Nanobody recognition of a Paenibacillus DUF7660 family protein

Target, a DUF7660 family protein from Paenibacillus (possibly a single domain of it): MFHINPHDIKSKEDLIKFLFELRKDYHATKDDDYEWANISLEHFLESMEAWLTDSSTVPEKPDWSTFAAILLAGRDYE

Starting nanobody, numbered sequentially along the chain: DVQLQESGGGLVQAGGSLRLSCAASGSISDFIIMGWWRQAPGKEREFVARIRSKGSTKLADSVKGRFTISIDSAENTLALQMNRLKPEDTAVYYCFALDFGQYWGQGTQVTVSS

The predicted pose of the binder on its target:
């Protein structure tokens, strides 16, 4: 389930756990329904790029939370 | 940061309809997801519906065929059309957005009487 607040991802260990949960979520979606907007690697990467381009809320200097937000955009940004 | 404000809640008879609106301070087309969650007394907050910026939707099984989620880009609002309301739909309904963070509205009460 990916209604996780990116601001809660404050460390390397938090991001590792987040990536584990993201992979679990991908496998569940693949079996059950179309939870992910972007199933292919190409679309995932395109959506990360598009959201970073469009968003006005991303800080100039990234931190661990920034990586979590970009990964969620790859999952669901259209 | 993003600010969200719900409106349109109230008291309605079973079988009736309500339309909830959520105004956002940022451009909703740039959010990863917007949606609606609800919380009935004594229960955990539960998913109702979400929409992505280009219009793809998902609804909880309990509301499929009765509720519709939509975006009005011109008004910069999210809407939830709720039809054929049931007493079990009684809850506080929260507008939700995912962008660089999670943002929640204050909630609007929906009460469905039998």
């Amino acid at each position: 389930m990916f209604h996780i607040n990116p601001h809660d991802i404050k460390s390397k260990e938090d991001l590792i756990k987040f990536l584990f949960e993201l992979r679990k979520d991908y496998h569940a979606t693949k079996d059950d329904d179309y939870e992910w907007a972007n199933i292919s690697l190409e679309h995932f990467l395109e959506s990360m790029e598009a959201w970073l381009t469009d968003s006005s809320t991303v800080p100039e200097k990234p931190d661990w939370s920034t990586f979590a937000a970009i990964l969620l955009a790859g999952r669901d940004y259209e | 940061d993003v600010q969200l404000q719900e409106s349109g809640g109230g008291l309605v008879q079973a079988g009736g309809s309500l339309r909830l609106s959520c105004a956002a301070s940022g451009s909703i087309s740039d959010f990863i997801i917007m949606g609606w969650w609800r919380q009935a007394p004594g229960k955990e907050r539960e998913f109702v519906a979400r929409i992505r910026s280009k219009g793809s939707t998902k609804l909880a099984d309990s509301v499929k065929g009765r509720f519709t989620i939509s975006i009005d880009s011109a008004e910069n609002t999210l809407a939830l059309q709720m039809n054929r309301l049931k007493p079990e739909d009684t809850a506080v309904y929260y507008c939700f957005a995912l962008d660089f963070g999670q943002y929640w509205g204050q909630g609007t009460q929906v009460t469905v009487s039998s």

All structures and binding changes described here were predicted by computation, and none was observed in an experiment.

Round 1. With I33V, the binder was predicted to hold the target about as firmly as the starting design did. In CDR1, I33 had rested against the target's D76. Valine, one carbon shorter but also branched, kept that contact and touched the target's F2 as well. The extra carbon seemed dispensable, and the starting design remained the running best.

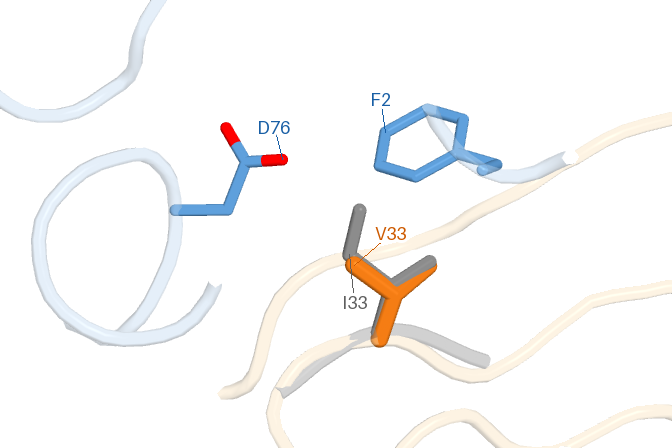
I33V beside target residues F2 and D76, with the old side chain in gray, the new one in orange and the target's residues in blue. The close-ups each come from a single predicted structure, whose polar contacts are dashed; a bond that most other predictions lack is treated as absent in the text.

Round 2. Introducing I33V+R52G brought a predicted improvement in binding. In CDR2, R52 had formed a salt bridge with the target's D76, hydrogen-bonded to its E35 backbone and touched A37 and E78, but had also lain near the like charge of its R75. Glycine made no lasting contact, while the binder's I32, W37 and F47 newly reached the target's Y77, M1 and D33, respectively. Since I33V alone had been neutral, the gain probably came from removing the arginine, which may have relieved repulsion and let the surfaces settle together. Both mutations entered the running best.

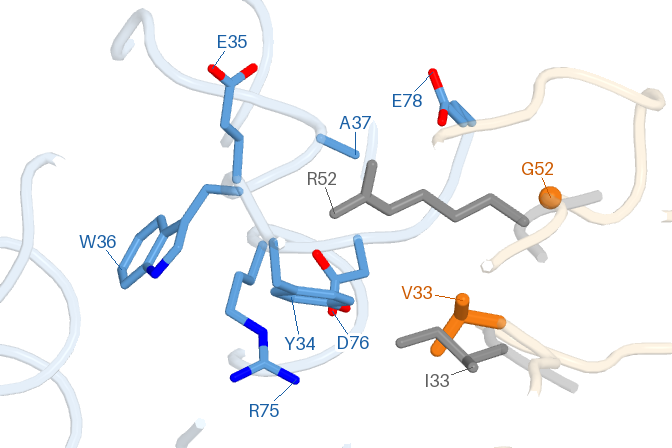
R52G and I33V, shown with target residues including E35, A37, R75, D76 and E78.

Round 3. For I32L+G101P, predicted binding to the target was much lower. I32 in CDR1 had lain against the target's W51, L72, A73, D76 and Y77, a largely nonpolar patch, whereas G101 in CDR3 had only grazed its N5 and H7. The mutant could not be placed reliably on the target. Leucine's different shape or proline's rigid backbone could have been responsible, and the pair was discarded.

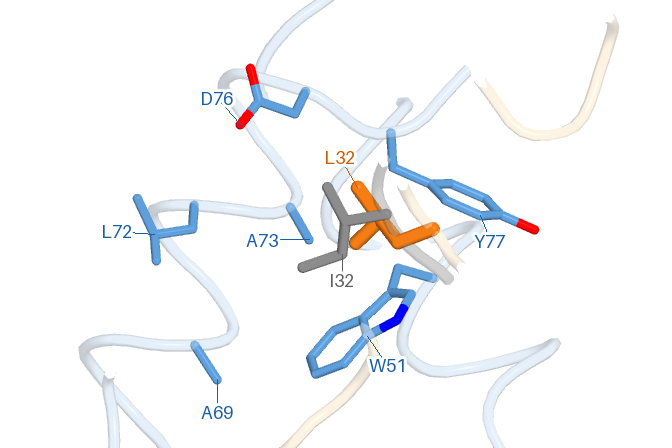
I32L among target residues W51, A69, L72, A73, D76 and Y77.

Round 4. With I32L alone, the binder held the target less firmly in the model. Leucine kept the target's D76 and Y77 but lost W51, L72 and A73. The binder shifted, and its L98 also left the target's L72. Leucine is the same size as isoleucine but branches farther from the backbone, so this patch appeared to select for shape. The milder loss suggested that proline had added to the damage in round 3. I32 stayed.

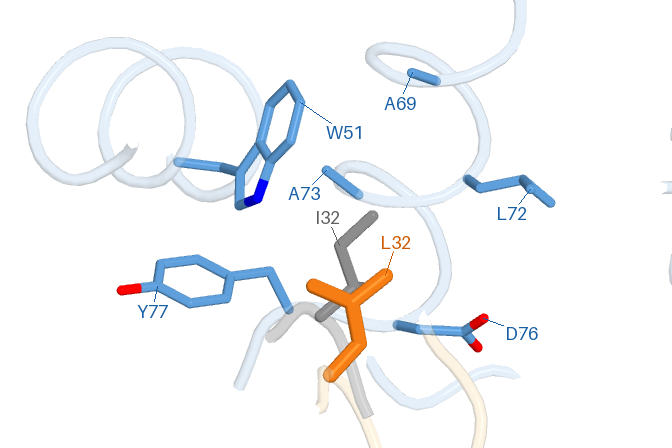
I32L with target residues including W51, L72, A73, D76 and Y77.

Round 5. Introducing Y103F produced no appreciable shift in predicted binding. Y103, at the end of CDR3, had only brushed the target's H7, and phenylalanine found no stable partner. The tyrosine hydroxyl apparently contributed little, and the running best was unchanged.

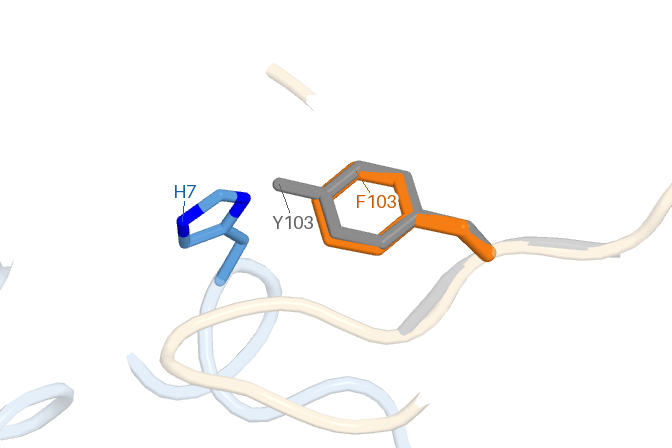
Y103F near the target's H7.

Round 6. For R50Y+S53K, both in CDR2, computed binding fell sharply. R50 had touched the target's Y34 and A37, hydrogen-bonded to its E35 backbone and formed a salt bridge with its E78. S53 had scarcely reached the target's Y77. No trustworthy arrangement of the mutant complex emerged. Losing a positive side chain suited to this acidic region was a plausible cause, but the added lysine could not be excluded. Neither mutation was kept.

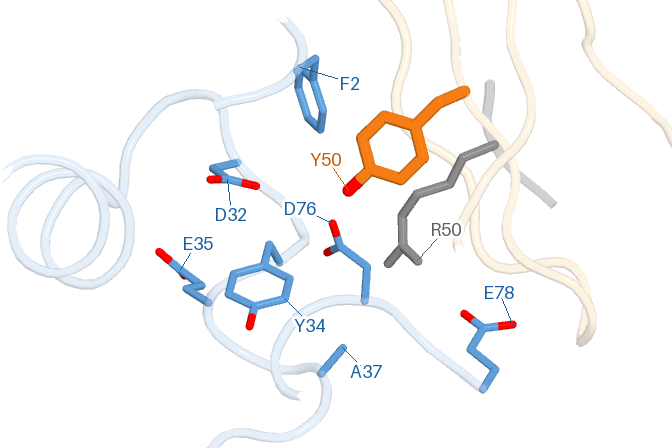
R50Y with target residues including Y34, E35, A37 and E78.

Round 7. With F100T, the binder was predicted to hold the target far more firmly. The CDR3 phenylalanine had spread across the target's H7, T57, V58, P59, S65, T66 and A69. Threonine covered less ground, lying against W51, T57 and V58, but its neighbors gained: the binder's D99 hydrogen-bonded to the target's W51, L98 met P6, and Y103 met H7. The bulky ring may have kept the loop from seating properly despite its many contacts. F100T joined the running best.

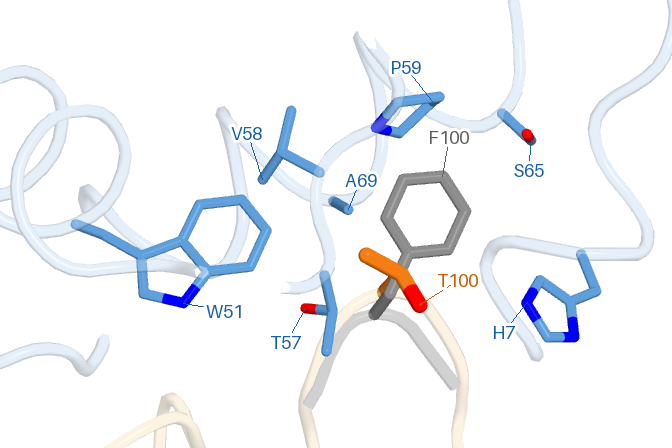
F100T with target residues including H7, W51, T57, V58 and P59.

Round 8. Introducing I32A led to a steep decline in predicted binding, and the binder no longer had a well-defined position on the target. A lone methyl group presumably could not fill the space that isoleucine had occupied against the target's W51, L72, A73, D76 and Y77. Together with round 4, this suggested that the site needed both volume and the proper branching. I32 was retained.

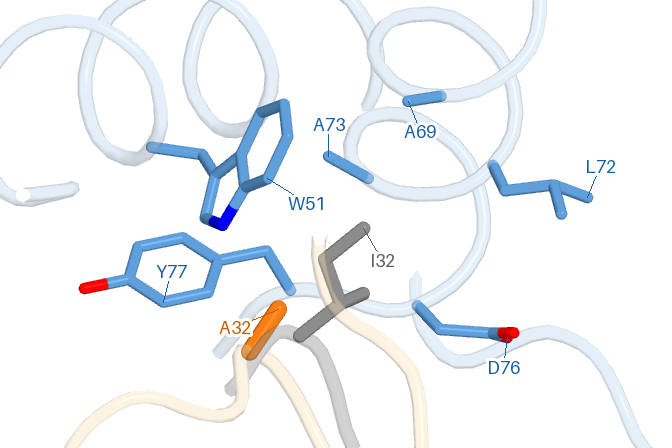
I32A facing target residues W51, A69, L72, A73, D76 and Y77.

Round 9. For D99F+Q102H, both in CDR3, modelled binding was lower. D99 had hydrogen-bonded to the target's W51 and T57, whereas phenylalanine, unable to do so, merely skimmed W51 and A69. H102 preserved the backbone hydrogen bond to the target's N5 but lost glutamine's contact with F2, including a hydrogen bond to its backbone. Either loss of polar contacts could have explained the result, and both mutations were dropped.

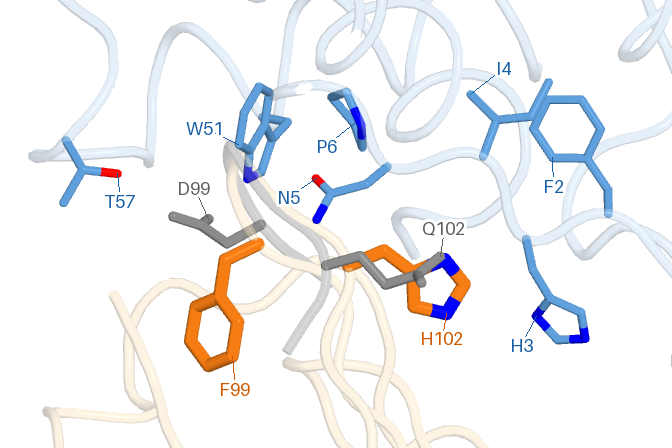
Q102H and D99F with target residues including F2, N5, W51 and T57.

Round 10. With T100H, the binder was expected to hold the target less firmly. Histidine made a hydrogen bond to the target's H7 but gave up threonine's packing against W51, T57 and V58, and the binder's D99 lost its bond to W51. Both ring-bearing residues at this position had now fared worse than threonine, which pointed to a preference for a compact side chain. T100 stayed.

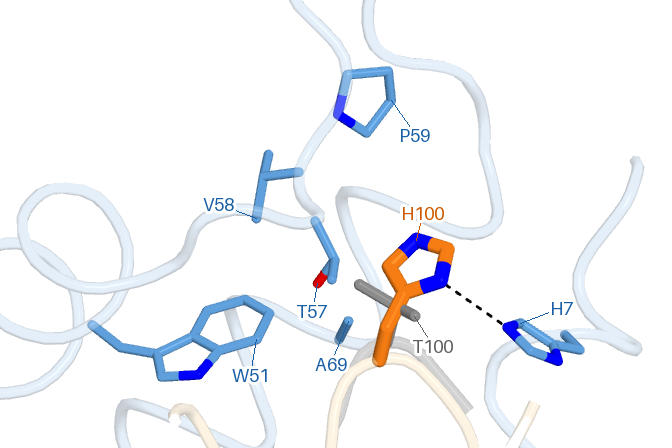
T100H with target residues including H7, W51, T57 and V58.

Round 11. Introducing D30W+F31M in CDR1 left predicted binding essentially unchanged. Tryptophan exchanged the aspartate's hydrogen bond to the target's S56 for contact with its D54. The bond from the binder's backbone to the target's W51 survived, as it required no particular side chain. Methionine, like F31, only grazed the target's W51 and Y77. Elsewhere, the binder's R50 lost its salt bridge to the target's E78. The pair seemed tolerated but was not adopted.

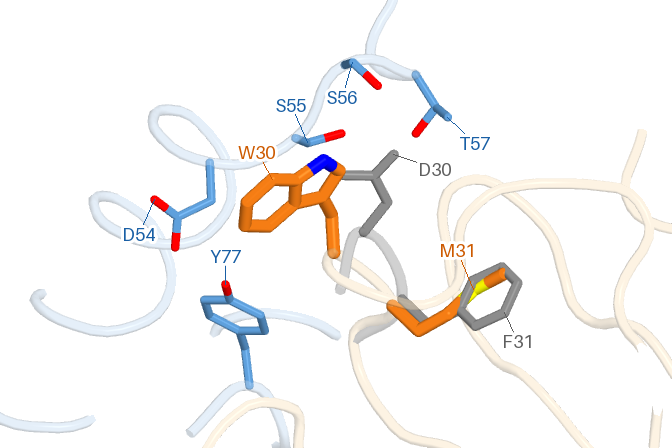
D30W and F31M near target residues D54, S55, S56, T57 and Y77.

Round 12. For D99V, predicted binding to the target was lower. Valine could not accept the aspartate's hydrogen bonds from the target's W51 and T57 and made only slight contact with W51. The binder's T100 also slipped off the target's V58, and new hydrogen bonds from T100 and Q102 did not compensate. This single mutation indicated that the site favored a polar acceptor, and D99 remained.

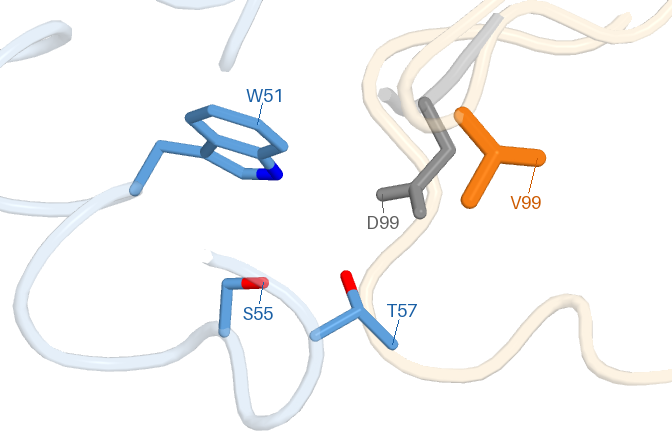
D99V beside target residues W51, S55 and T57.

Round 13. With Y103L, the binder held the target just about as firmly in the model. Leucine lost the tyrosine's contact with the target's H7. The binder's D99 also lost its bond to the target's W51, while Q102 gained one to the I4 backbone and W37 reached Y34. As in round 5, position 103 appeared peripheral, and the running best stood.

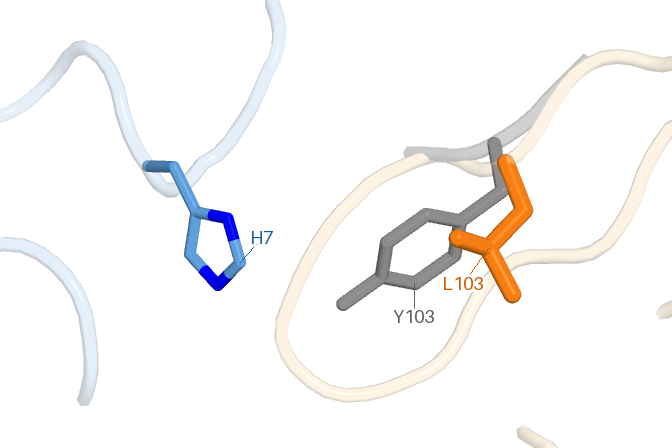
Y103L near the target's H7.

Round 14. Introducing D99H caused a decline in computed binding. Histidine leaned against the target's T57 but reproduced neither of the aspartate's hydrogen bonds, and the binder's T100 again lost the target's V58. Polarity alone was apparently insufficient, and the size, geometry or charge of the carboxylate probably mattered. D99 was kept.

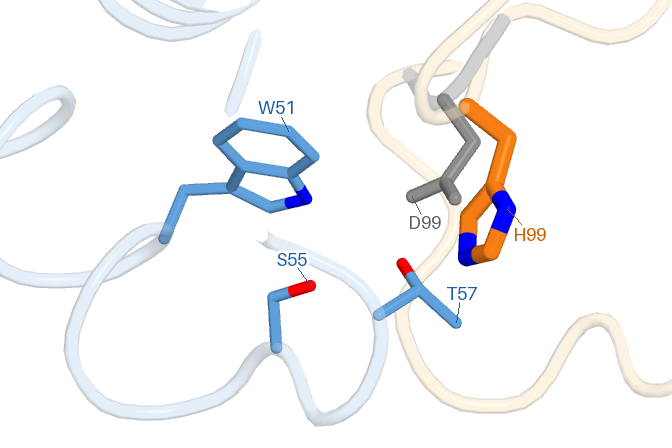
D99H beside target residues W51, S55 and T57.

Round 15. For S56P+L98W, predicted binding was far lower, with no dependable placement of the binder. Its S56, in CDR2, had hydrogen-bonded to the target's E78, and its L98, in CDR3, had fitted against the target's nonpolar P6 and L72. Proline removed a hydroxyl and restricted the backbone, while tryptophan may have been too large for the leucine's space. Their effects could not be separated, and both were rejected.

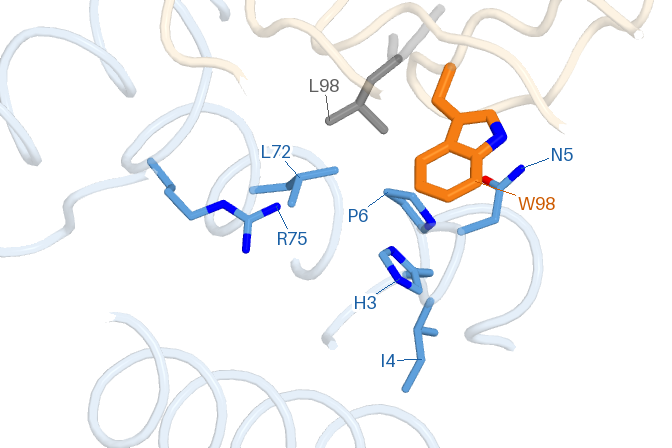
L98W with target residues including N5, P6, L72 and R75.

Round 16. With S56K, the binder's predicted hold on the target was about the same. Lysine replaced the serine's hydrogen bond to the target's E78 with a salt bridge. A flexible charged side chain often pays in lost hydration and mobility for what it gains by pairing, which may explain the even trade. The running best kept serine.

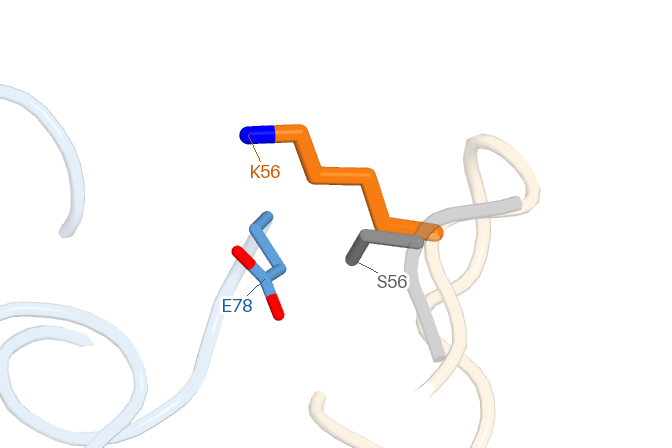
S56K next to the target's E78.

Round 17. Introducing R50L produced a decline in modelled binding. Leucine touched the target's F2 and Y34 but could make neither the arginine's hydrogen bond to the E35 backbone nor its salt bridge to E78. The binder's F47 also left the target's D33 and Y34, and V33 moved from D76 to F2. Consistent with round 6, this acidic region seemed to prefer a long, positive hydrogen-bond donor. R50 stayed.

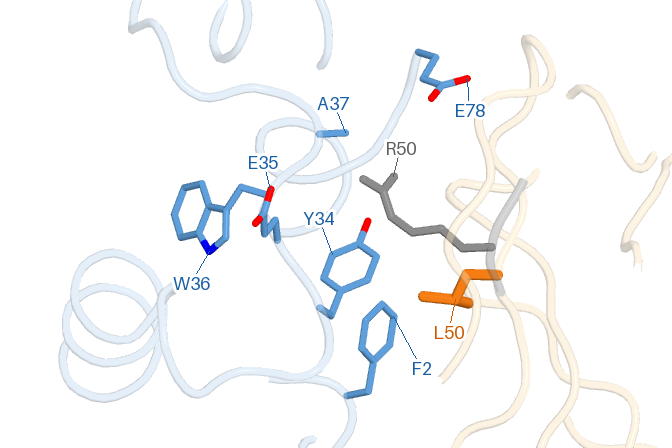
R50L with target residues including F2, Y34, E35 and E78.

Round 18. For F96Q, predicted binding to the target was higher. F96, at the base of CDR3, had lain against the target's F2. Glutamine made no persistent contact, but the binder's framework residues W104 and W37 gained contacts with the target's F2 and Y34, respectively. Removing the ring may have made room for F2 to settle against the framework. The binder's R50 again lost its salt bridge to the target's E78, suggesting that its other contacts mattered more. F96Q entered the running best.

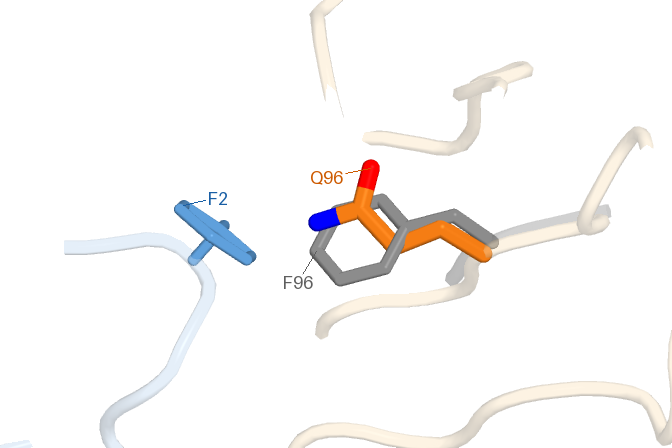
F96Q near the target's F2.

Round 19. With L98M, the binder was predicted to hold the target much less firmly. Methionine touched the same target residues as leucine, P6 and L72, so the contacts did not explain the loss. A flexible, unbranched chain may have filled the space less snugly. L98 was retained.

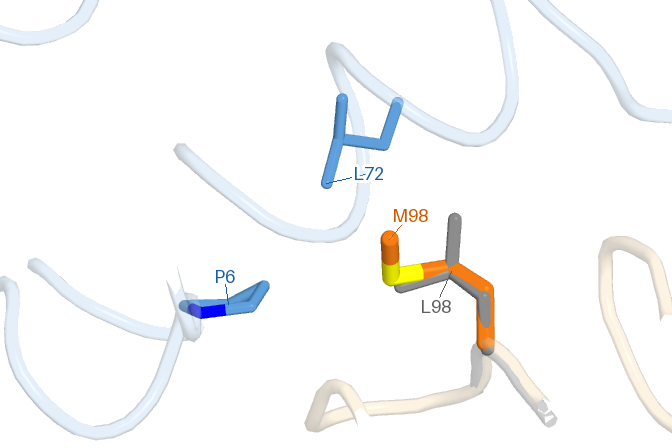
L98M beside target residues P6 and L72.

The best design overall was that of round 18, which carried I33V+R52G+F96Q+F100T and was predicted to bind far better than the starting nanobody.

Final design: DVQLQESGGGLVQAGGSLRLSCAASGSISDFIVMGWWRQAPGKEREFVARIGSKGSTKLADSVKGRFTISIDSAENTLALQMNRLKPEDTAVYYCQALDTGQYWGQGTQVTVSS

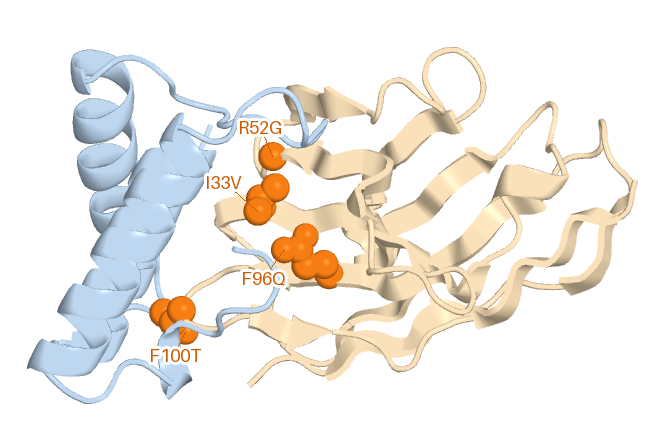
The whole final complex, with the target in pale blue, the binder in pale orange and the side chains that differ from the start as orange spheres.

The predictions favored closely fitting aliphatic side chains at two binder positions: isoleucine at 32, against the target's W51, L72, A73, D76 and Y77, and leucine at 98, against its P6 and L72. Even conservative replacements were costly there. They also favored aspartate at 99, hydrogen-bonding to the target's W51 and T57, a compact threonine at 100 beside it, and arginine at 50, reaching the target's backbone around Y34 and E35. Binder positions 33, 56 and 103, and the pair 30 and 31, allowed some variation.

Elsewhere the predictions favored making room. Glycine at binder position 52 and glutamine at 96 had no lasting target contacts, yet each accompanied new contacts from the framework, which in the final design met the target's F2, D33 and Y34. The features to avoid, by these predictions, were arginine at 52 near the target's R75, phenylalanine at 96, rings at 100, a changed shape at 32 or 98, and the loss of hydrogen bonding at 50 or 99.